Interviewer: What chemical problem does this site pose?

Designer: The target, a nucleotidyltransferase domain-containing protein from Prosthecobacter sp., presents clustered aspartates beside aromatic and aliphatic side chains, a histidine and exposed backbone. A nanobody has to match charge, shape and hydrogen bonding at once. Every structure and binding outcome here is computed rather than measured.

Interviewer: The target sequence is: MVAKQDIEEYCQRIAREFRPERIILFGSHAYGTPDENSDVDLMVVMPRQPGSRQEQDIQIRRRVQADFPVDLLVRDPLEVAQRLRENDTFMQVVTQHGRVMYENRHA

The starting nanobody, numbered sequentially along its chain, is: QVQLQESGGGLVQPGGSLRLSCAASGSTSSIQVMGWYRQVPGKERELVATIINNGDTYFADSARGRFTISRGNAKNTVYLQMNNLKPEDTAVYYCWSLSKGRGWSVTWGQGTQVTVSS

This is the structural model for those sequences.
Amino acid sequence: MVAKQDIEEYCQRIAREFRPERIILFGSHAYGTPDENSDVDLMVVMPRQPGSRQEQDIQIRRRVQADFPVDLLVRDPLEVAQRLRENDTFMQVVTQHGRVMYENRHA
Amino acid sequence: QVQLQESGGGLVQPGGSLRLSCAASGSTSSIQVMGWYRQVPGKERELVATIINNGDTYFADSARGRFTISRGNAKNTVYLQMNNLKPEDTAVYYCWSLSKGRGWSVTWGQGTQVTVSS
Repeated sequence: MVAKQDIEEYCQRIAREFRPERIILFGSHAYGTPDENSDVDLMVVMPRQPGSRQEQDIQIRRRVQADFPVDLLVRDPLEVAQRLRENDTFMQVVTQHGRVMYENRHA
Repeated sequence: QVQLQESGGGLVQPGGSLRLSCAASGSTSSIQVMGWYRQVPGKERELVATIINNGDTYFADSARGRFTISRGNAKNTVYLQMNNLKPEDTAVYYCWSLSKGRGWSVTWGQGTQVTVSS
């Protein structure tokens, strides 16, 4: 079973390297029913980099390696906001029941 | 891989109560969230309530205080208890589930009609 501390440390390493707006833990590790085979589901909310051919989740995985199974979803903040305005079920659940692991508060 | 069947809708007087049921079948062990939406014809679907596997719940403002959501002992059935019903609650109520298989997917039931009318 993946320890909560290991998830927190992984999120902090992503935050240091990539400075996302938010990292949200969702799925079974947030919803309370993980097993030994459960992926750690993370949404990394950060702006899409124009002109890059390499997917941002691949960039994160290469620079910040995990010792446990991770499923990374990288989403642009504007797309998150639009999906919530459209009542997207998946995005509503992530924001309603997910756990914010990191938040970058720009002023 | 998940199938949902709603039941319990019907005609009820204002101030009355109904209990909706949603039975899940198929790959039910992959379900992580269940809940209810409702839709009045010609309008967008409105979230009503959600329940996640640890028992935590969420309610839309229109439902909070009047509706409760619960899960059956076998965890394959979700109930929406609707009390103090108003004509504005008239809608088709859809059960839905969020599952994790190879990816995340949403499944909807066929809907059950609730009509609140004198």

In the binder's CDR1, V33 rests against target Y31 and V93. Is V33→I predicted to strengthen or weaken binding?

Designer: To weaken it. Isoleucine also reaches target H97, but binder Y37 loses its hydrogen bond to the target's N87 backbone. The extra bulk may shift how the nanobody sits.

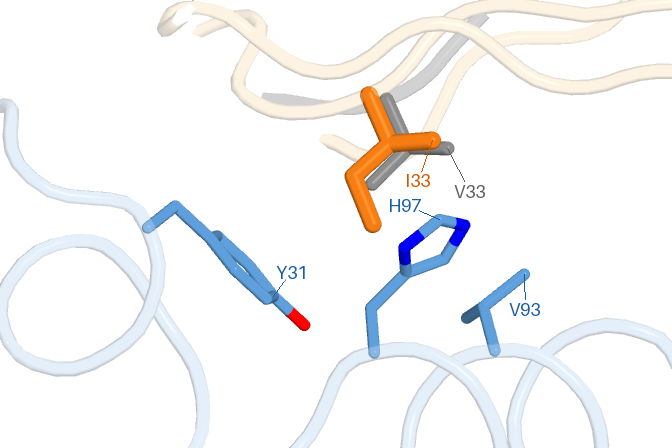
V33→I beside target Y31, V93 and H97, with the old side chain gray, the new one orange and target residues blue. Throughout, dashed lines are the polar contacts of just the one model drawn; the text counts only contacts that most of the models share.

Interviewer: Binder L98, in CDR3, lies against target F90 and V93. Does L98→F raise, lower or preserve binding?

Designer: It lowers predicted binding. Phenylalanine keeps both partners, but binder Q32 and Y37 lose hydrogen bonds to the target backbone, suggesting that the ring displaces other parts of the interface.

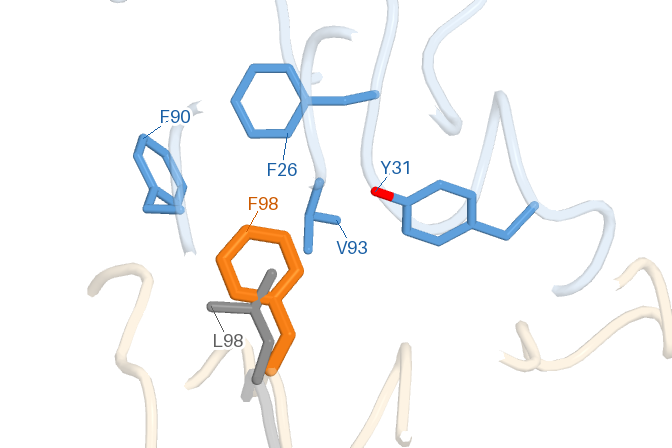
L98→F among target F26, Y31, F90 and V93.

Interviewer: Binder V33 contacts target Y31 and V93, while D56 in CDR2 only grazes target H97. With V33→G + D56→F, would binding get stronger?

Designer: No, it is predicted to weaken. Glycine makes no lasting contact, F56 still only grazes the histidine, and binder Q32 loses target G27 and S28. Lost valine packing is a plausible cause, though neither substitution is isolated.

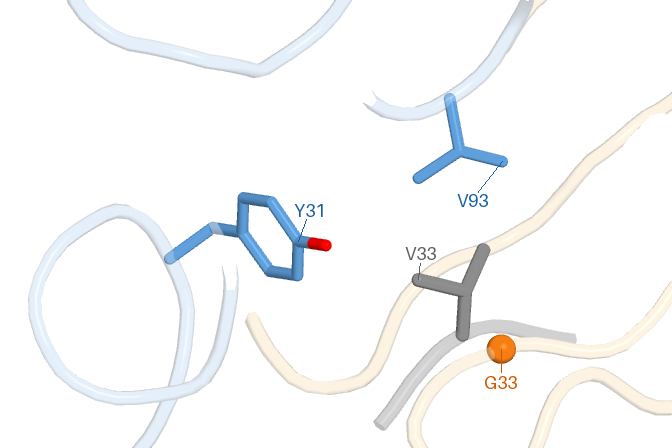
V33→G beside target Y31 and V93.

Interviewer: I52 in CDR2 touches target H97 and shares target Y31 with binder V33. How does V33→L + I52→V compare with the parent sequence?

Designer: It is predicted to bind more weakly. L33 keeps the same partners, but V52 loses the histidine, and binder N54 loses its backbone bond to target Y31. The pair probably fits less well around that tyrosine.

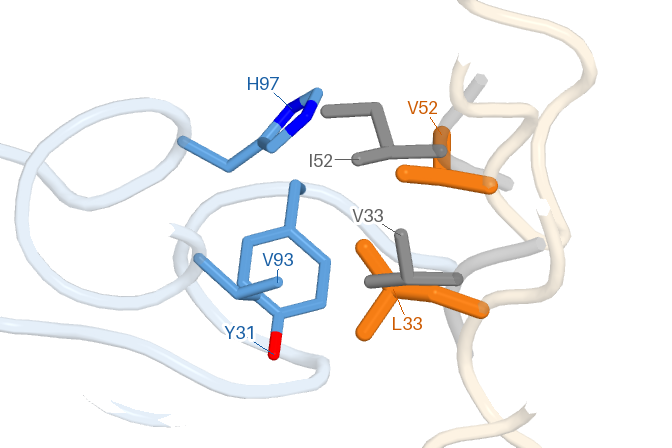
V33→L + I52→V with target Y31, V93 and H97.

Interviewer: K100 in CDR3 forms salt bridges with target D39, D41 and D71. How would a binder carrying K100→L fare?

Designer: Likely far worse than the parent sequence. Leucine merely brushes target D41, and binder Q32 and Y37 lose hydrogen bonds. The acidic cluster is left without its positive partner, which probably explains the large penalty.

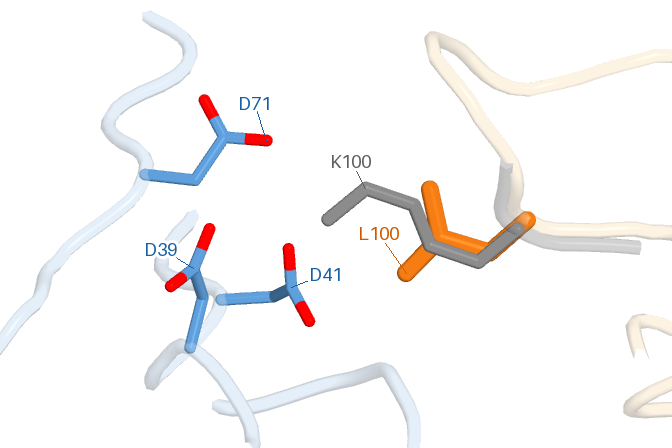
K100→L facing target D39, D41 and D71.

Interviewer: Y58 in CDR2 leans on target Q96. Suppose I say Y58→F would impair recognition. True?

Designer: Not true; predicted recognition stays about steady. Phenylalanine keeps that contact, so the hydroxyl seems dispensable. The parent sequence stays unchanged.

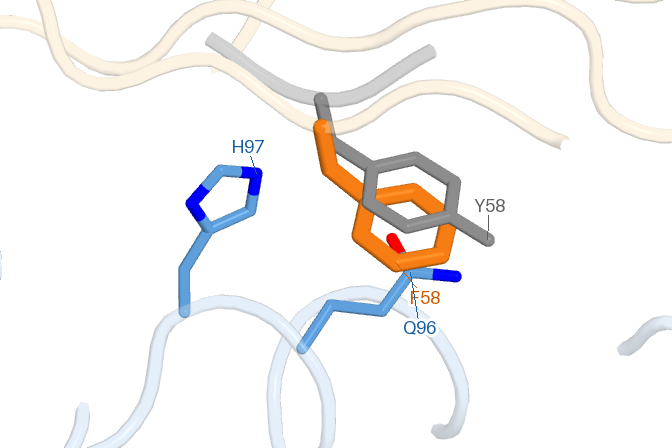
Y58→F near target Q96 and H97.

Interviewer: Binder Q32 touches target G27, S28 and Y31, bonding to the S28 backbone. Binder V33 and N54 also meet that tyrosine, N54 with a backbone hydrogen bond. Is Q32→H + V33→F + N54→T predicted to strengthen or weaken binding?

Designer: To weaken it. F33 retains valine's partners, but H32 has no stable contact and T54 loses the backbone bond. These losses may add up, though no single substitution can be blamed.

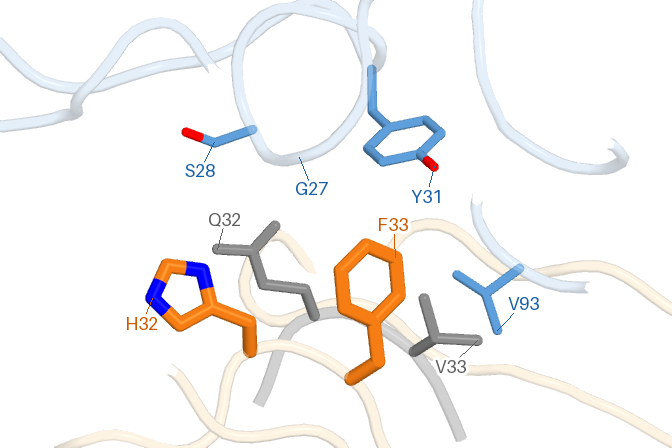
Q32→H + V33→F with target G27, S28, Y31 and V93.

Interviewer: Back to binder Y58, against target Q96. Does Y58→V raise, lower or preserve binding?

Designer: It raises predicted binding, and this mutant becomes the parent sequence. Valine contacts both target Q96 and H97, so a compact side chain may suit this helix better than a ring. Elsewhere, binder W96 gains a hydrogen bond to target T89, while binder Y37 loses its bonds to target N87 and T89.

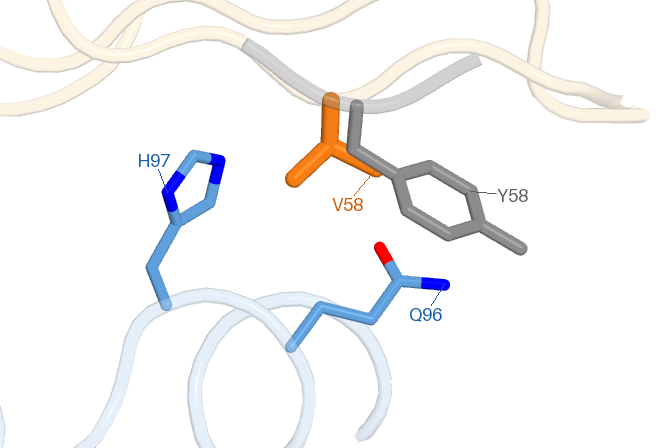
Y58→V near target Q96 and H97.

Interviewer: In CDR2, T50 hydrogen-bonds to target H97, and I52 lies against target Y31 and H97. With T50→S + I52→T, would binding get stronger?

Designer: Yes, it is predicted to, and both substitutions carry forward. S50 keeps the bond and settles against the histidine. T52 retains isoleucine's partners and adds a hydrogen bond to the target's Y31 backbone. Smaller side chains with hydroxyls appear to fit here, though the credit belongs to the pair.

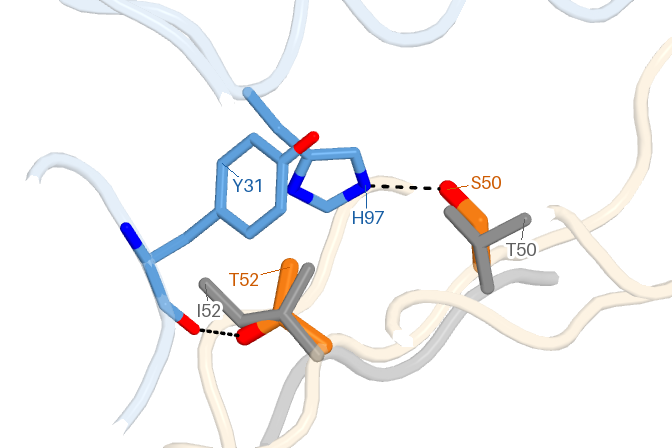
T50→S + I52→T beside target Y31 and H97.

Interviewer: Binder N53 now only skims target Y31 and G32, binder N54 touches that tyrosine and bonds to its backbone, and S105 in CDR3 has no stable contact. Describe how N53→D + N54→G + S105→R binds.

Designer: More tightly than the parent sequence, by prediction, so all three are kept. D53 hydrogen-bonds to target T33, G54 preserves the backbone bond, and R105 stays unengaged. Binder Q32 switches its hydrogen bond from target S28 to Y31. Glycine may ease the loop's turn while aspartate anchors it, but their effects cannot be separated.

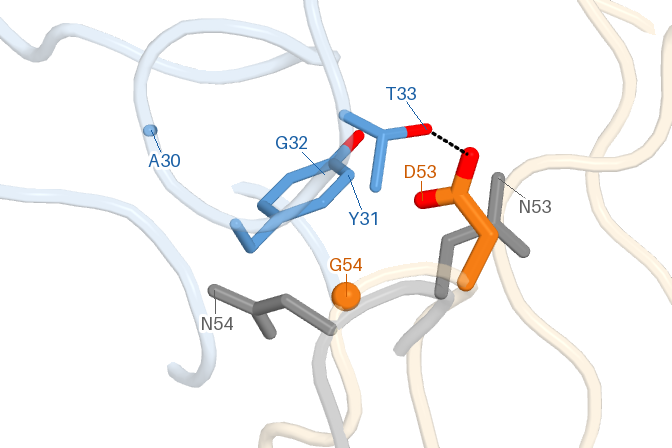
N53→D + N54→G along target A30, Y31, G32 and T33.

Interviewer: Binder S50 hydrogen-bonds to target H97. How would S50→V fare?

Designer: Likely far worse than the parent sequence. Valine makes no lasting contact, and binder Q32 loses target Y31. Since serine and threonine both bond to the histidine, the missing hydroxyl is the probable cause.

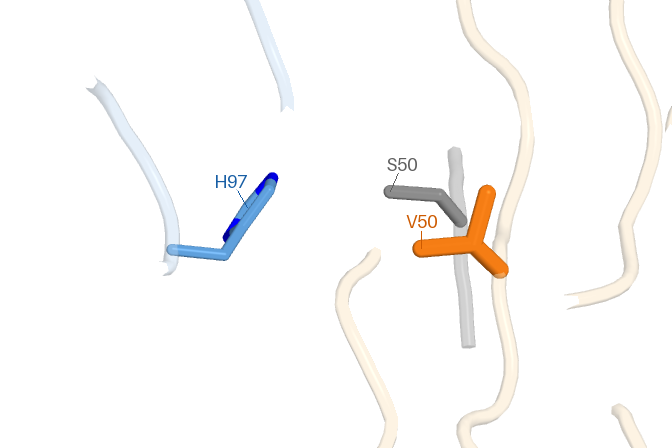
S50→V near target H97.

Interviewer: Binder S50 and D56 both now hydrogen-bond to target H97. S50→A + D56→F would impair recognition. True?

Designer: True, predicted recognition is severely impaired. No reliable bound arrangement emerges, so there are no new contacts to interpret. Removing both polar partners of the histidine is a possible explanation.

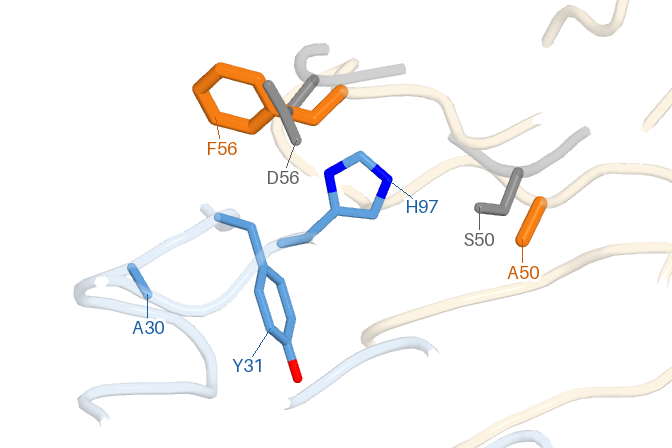
S50→A + D56→F with target A30, Y31 and H97.

Interviewer: Binder Q32, V33 and T52 all touch target Y31, with Q32 and T52 hydrogen-bonding to it. Is Q32→L + V33→F + T52→L predicted to strengthen or weaken binding?

Designer: To weaken it greatly. L32 touches only target G27, L52 only target Y31, and F33 additionally reaches target H97. Both bonds to the tyrosine vanish, as does binder S50's to the histidine. Hydrophobic bulk apparently cannot replace them.

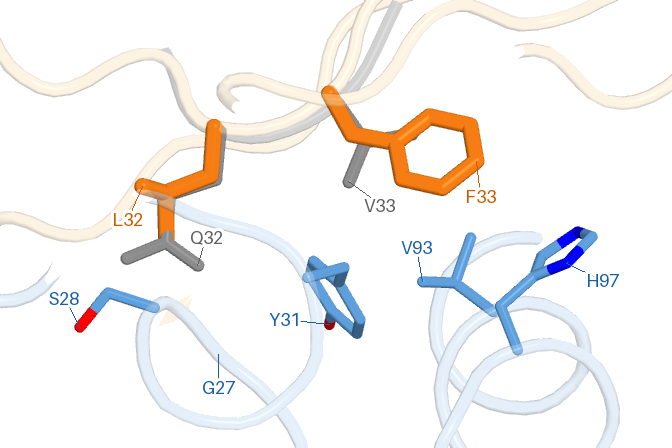
Q32→L + V33→F among target G27, S28, Y31, V93 and H97.

Interviewer: Binder D56 bonds to target H97. Does D56→S raise, lower or preserve binding?

Designer: It roughly preserves predicted binding. Serine also bonds to the histidine, suggesting that the charge is unnecessary. The parent sequence keeps aspartate.

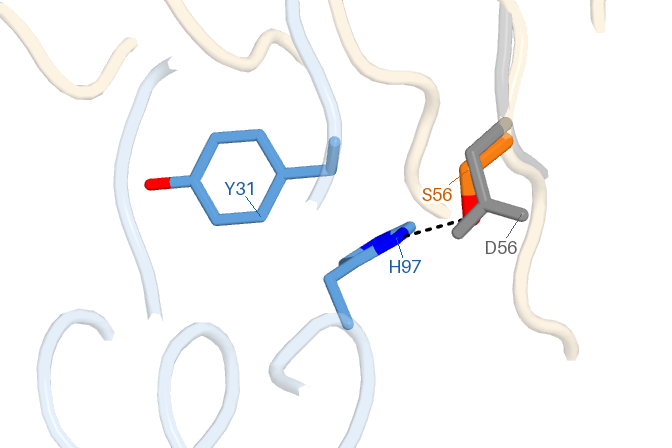
D56→S near target Y31 and H97.

Interviewer: Binder S50 bonds to target H97, G54 bonds to the target's Y31 backbone, and V58 touches target Q96 and H97. Would S50→V + G54→S + V58→I make binding stronger?

Designer: No, it is predicted to weaken sharply. V50 hardly reaches the histidine and I58 loses target Q96, although S54 bonds to the tyrosine's backbone and touches target G32. S50→V is very costly alone, so it could account for this.

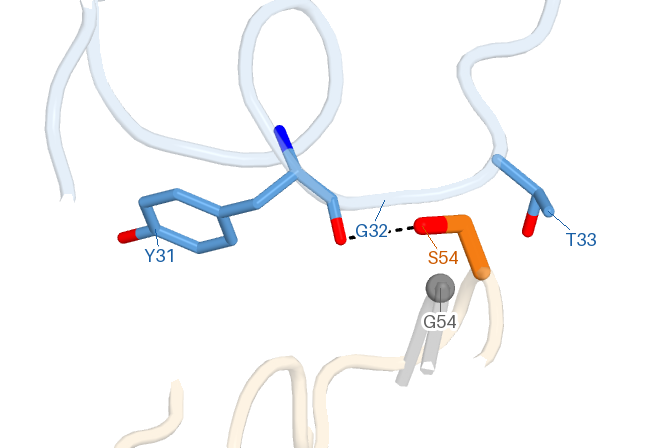
G54→S beside target Y31, G32 and T33.

Interviewer: Binder I51 grazes target H97, T52 bonds to the target's Y31 backbone, and L98 contacts target F90 and V93. How does I51→L + T52→I + L98→M compare with the parent sequence?

Designer: It is predicted to bind more weakly. L51 makes no stable contact, while I52 and M98 keep their packing partners. Binder positions 52, 53 and 54 all lose hydrogen bonds, so threonine's hydroxyl may help seat the loop, though this mutant does not isolate it.

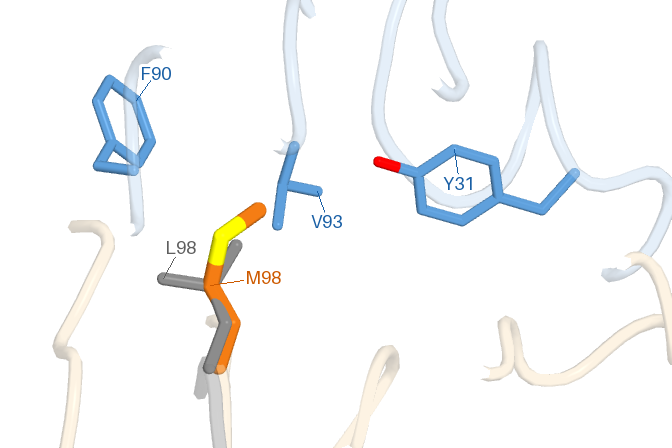
L98→M with target Y31, F90 and V93.

Interviewer: Which design is best overall?

Designer: The one carrying T50→S + I52→T + N53→D + N54→G + Y58→V + S105→R, predicted to bind far better than the start, with a confidently modelled interface: QVQLQESGGGLVQPGGSLRLSCAASGSTSSIQVMGWYRQVPGKERELVASITDGGDTVFADSARGRFTISRGNAKNTVYLQMNNLKPEDTAVYYCWSLSKGRGWRVTWGQGTQVTVSS

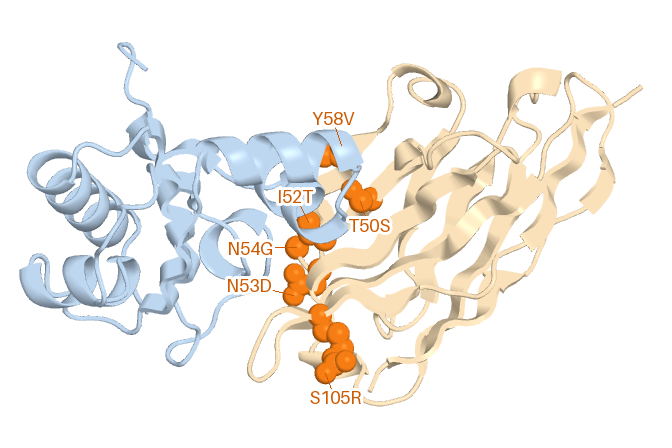
The final complex, with the target pale blue, the binder pale orange and side chains that differ from the start as orange spheres.

Interviewer: What does this target want from a binder?

Designer: The predictions favor a positive charge at binder position 100, facing the aspartates, and modest aliphatic side chains at 33 and 98, against target Y31, F90 and V93. Binder W96 and W104 add aromatic packing, although no mutant tests them.

In CDR2, they favor a small hydroxyl-bearing residue at 50 and a hydrogen-bonding one at 56 for target H97, with compact valine at 58. Binder T52, D53 and G54 together suit the target's Y31 backbone and T33, and binder Q32 adds a bond to that tyrosine. They disfavor removing the lysine's charge, adding bulk at 33 or a ring at 98, and trading the hydrogen bonds around target Y31 and H97 for hydrophobic contact.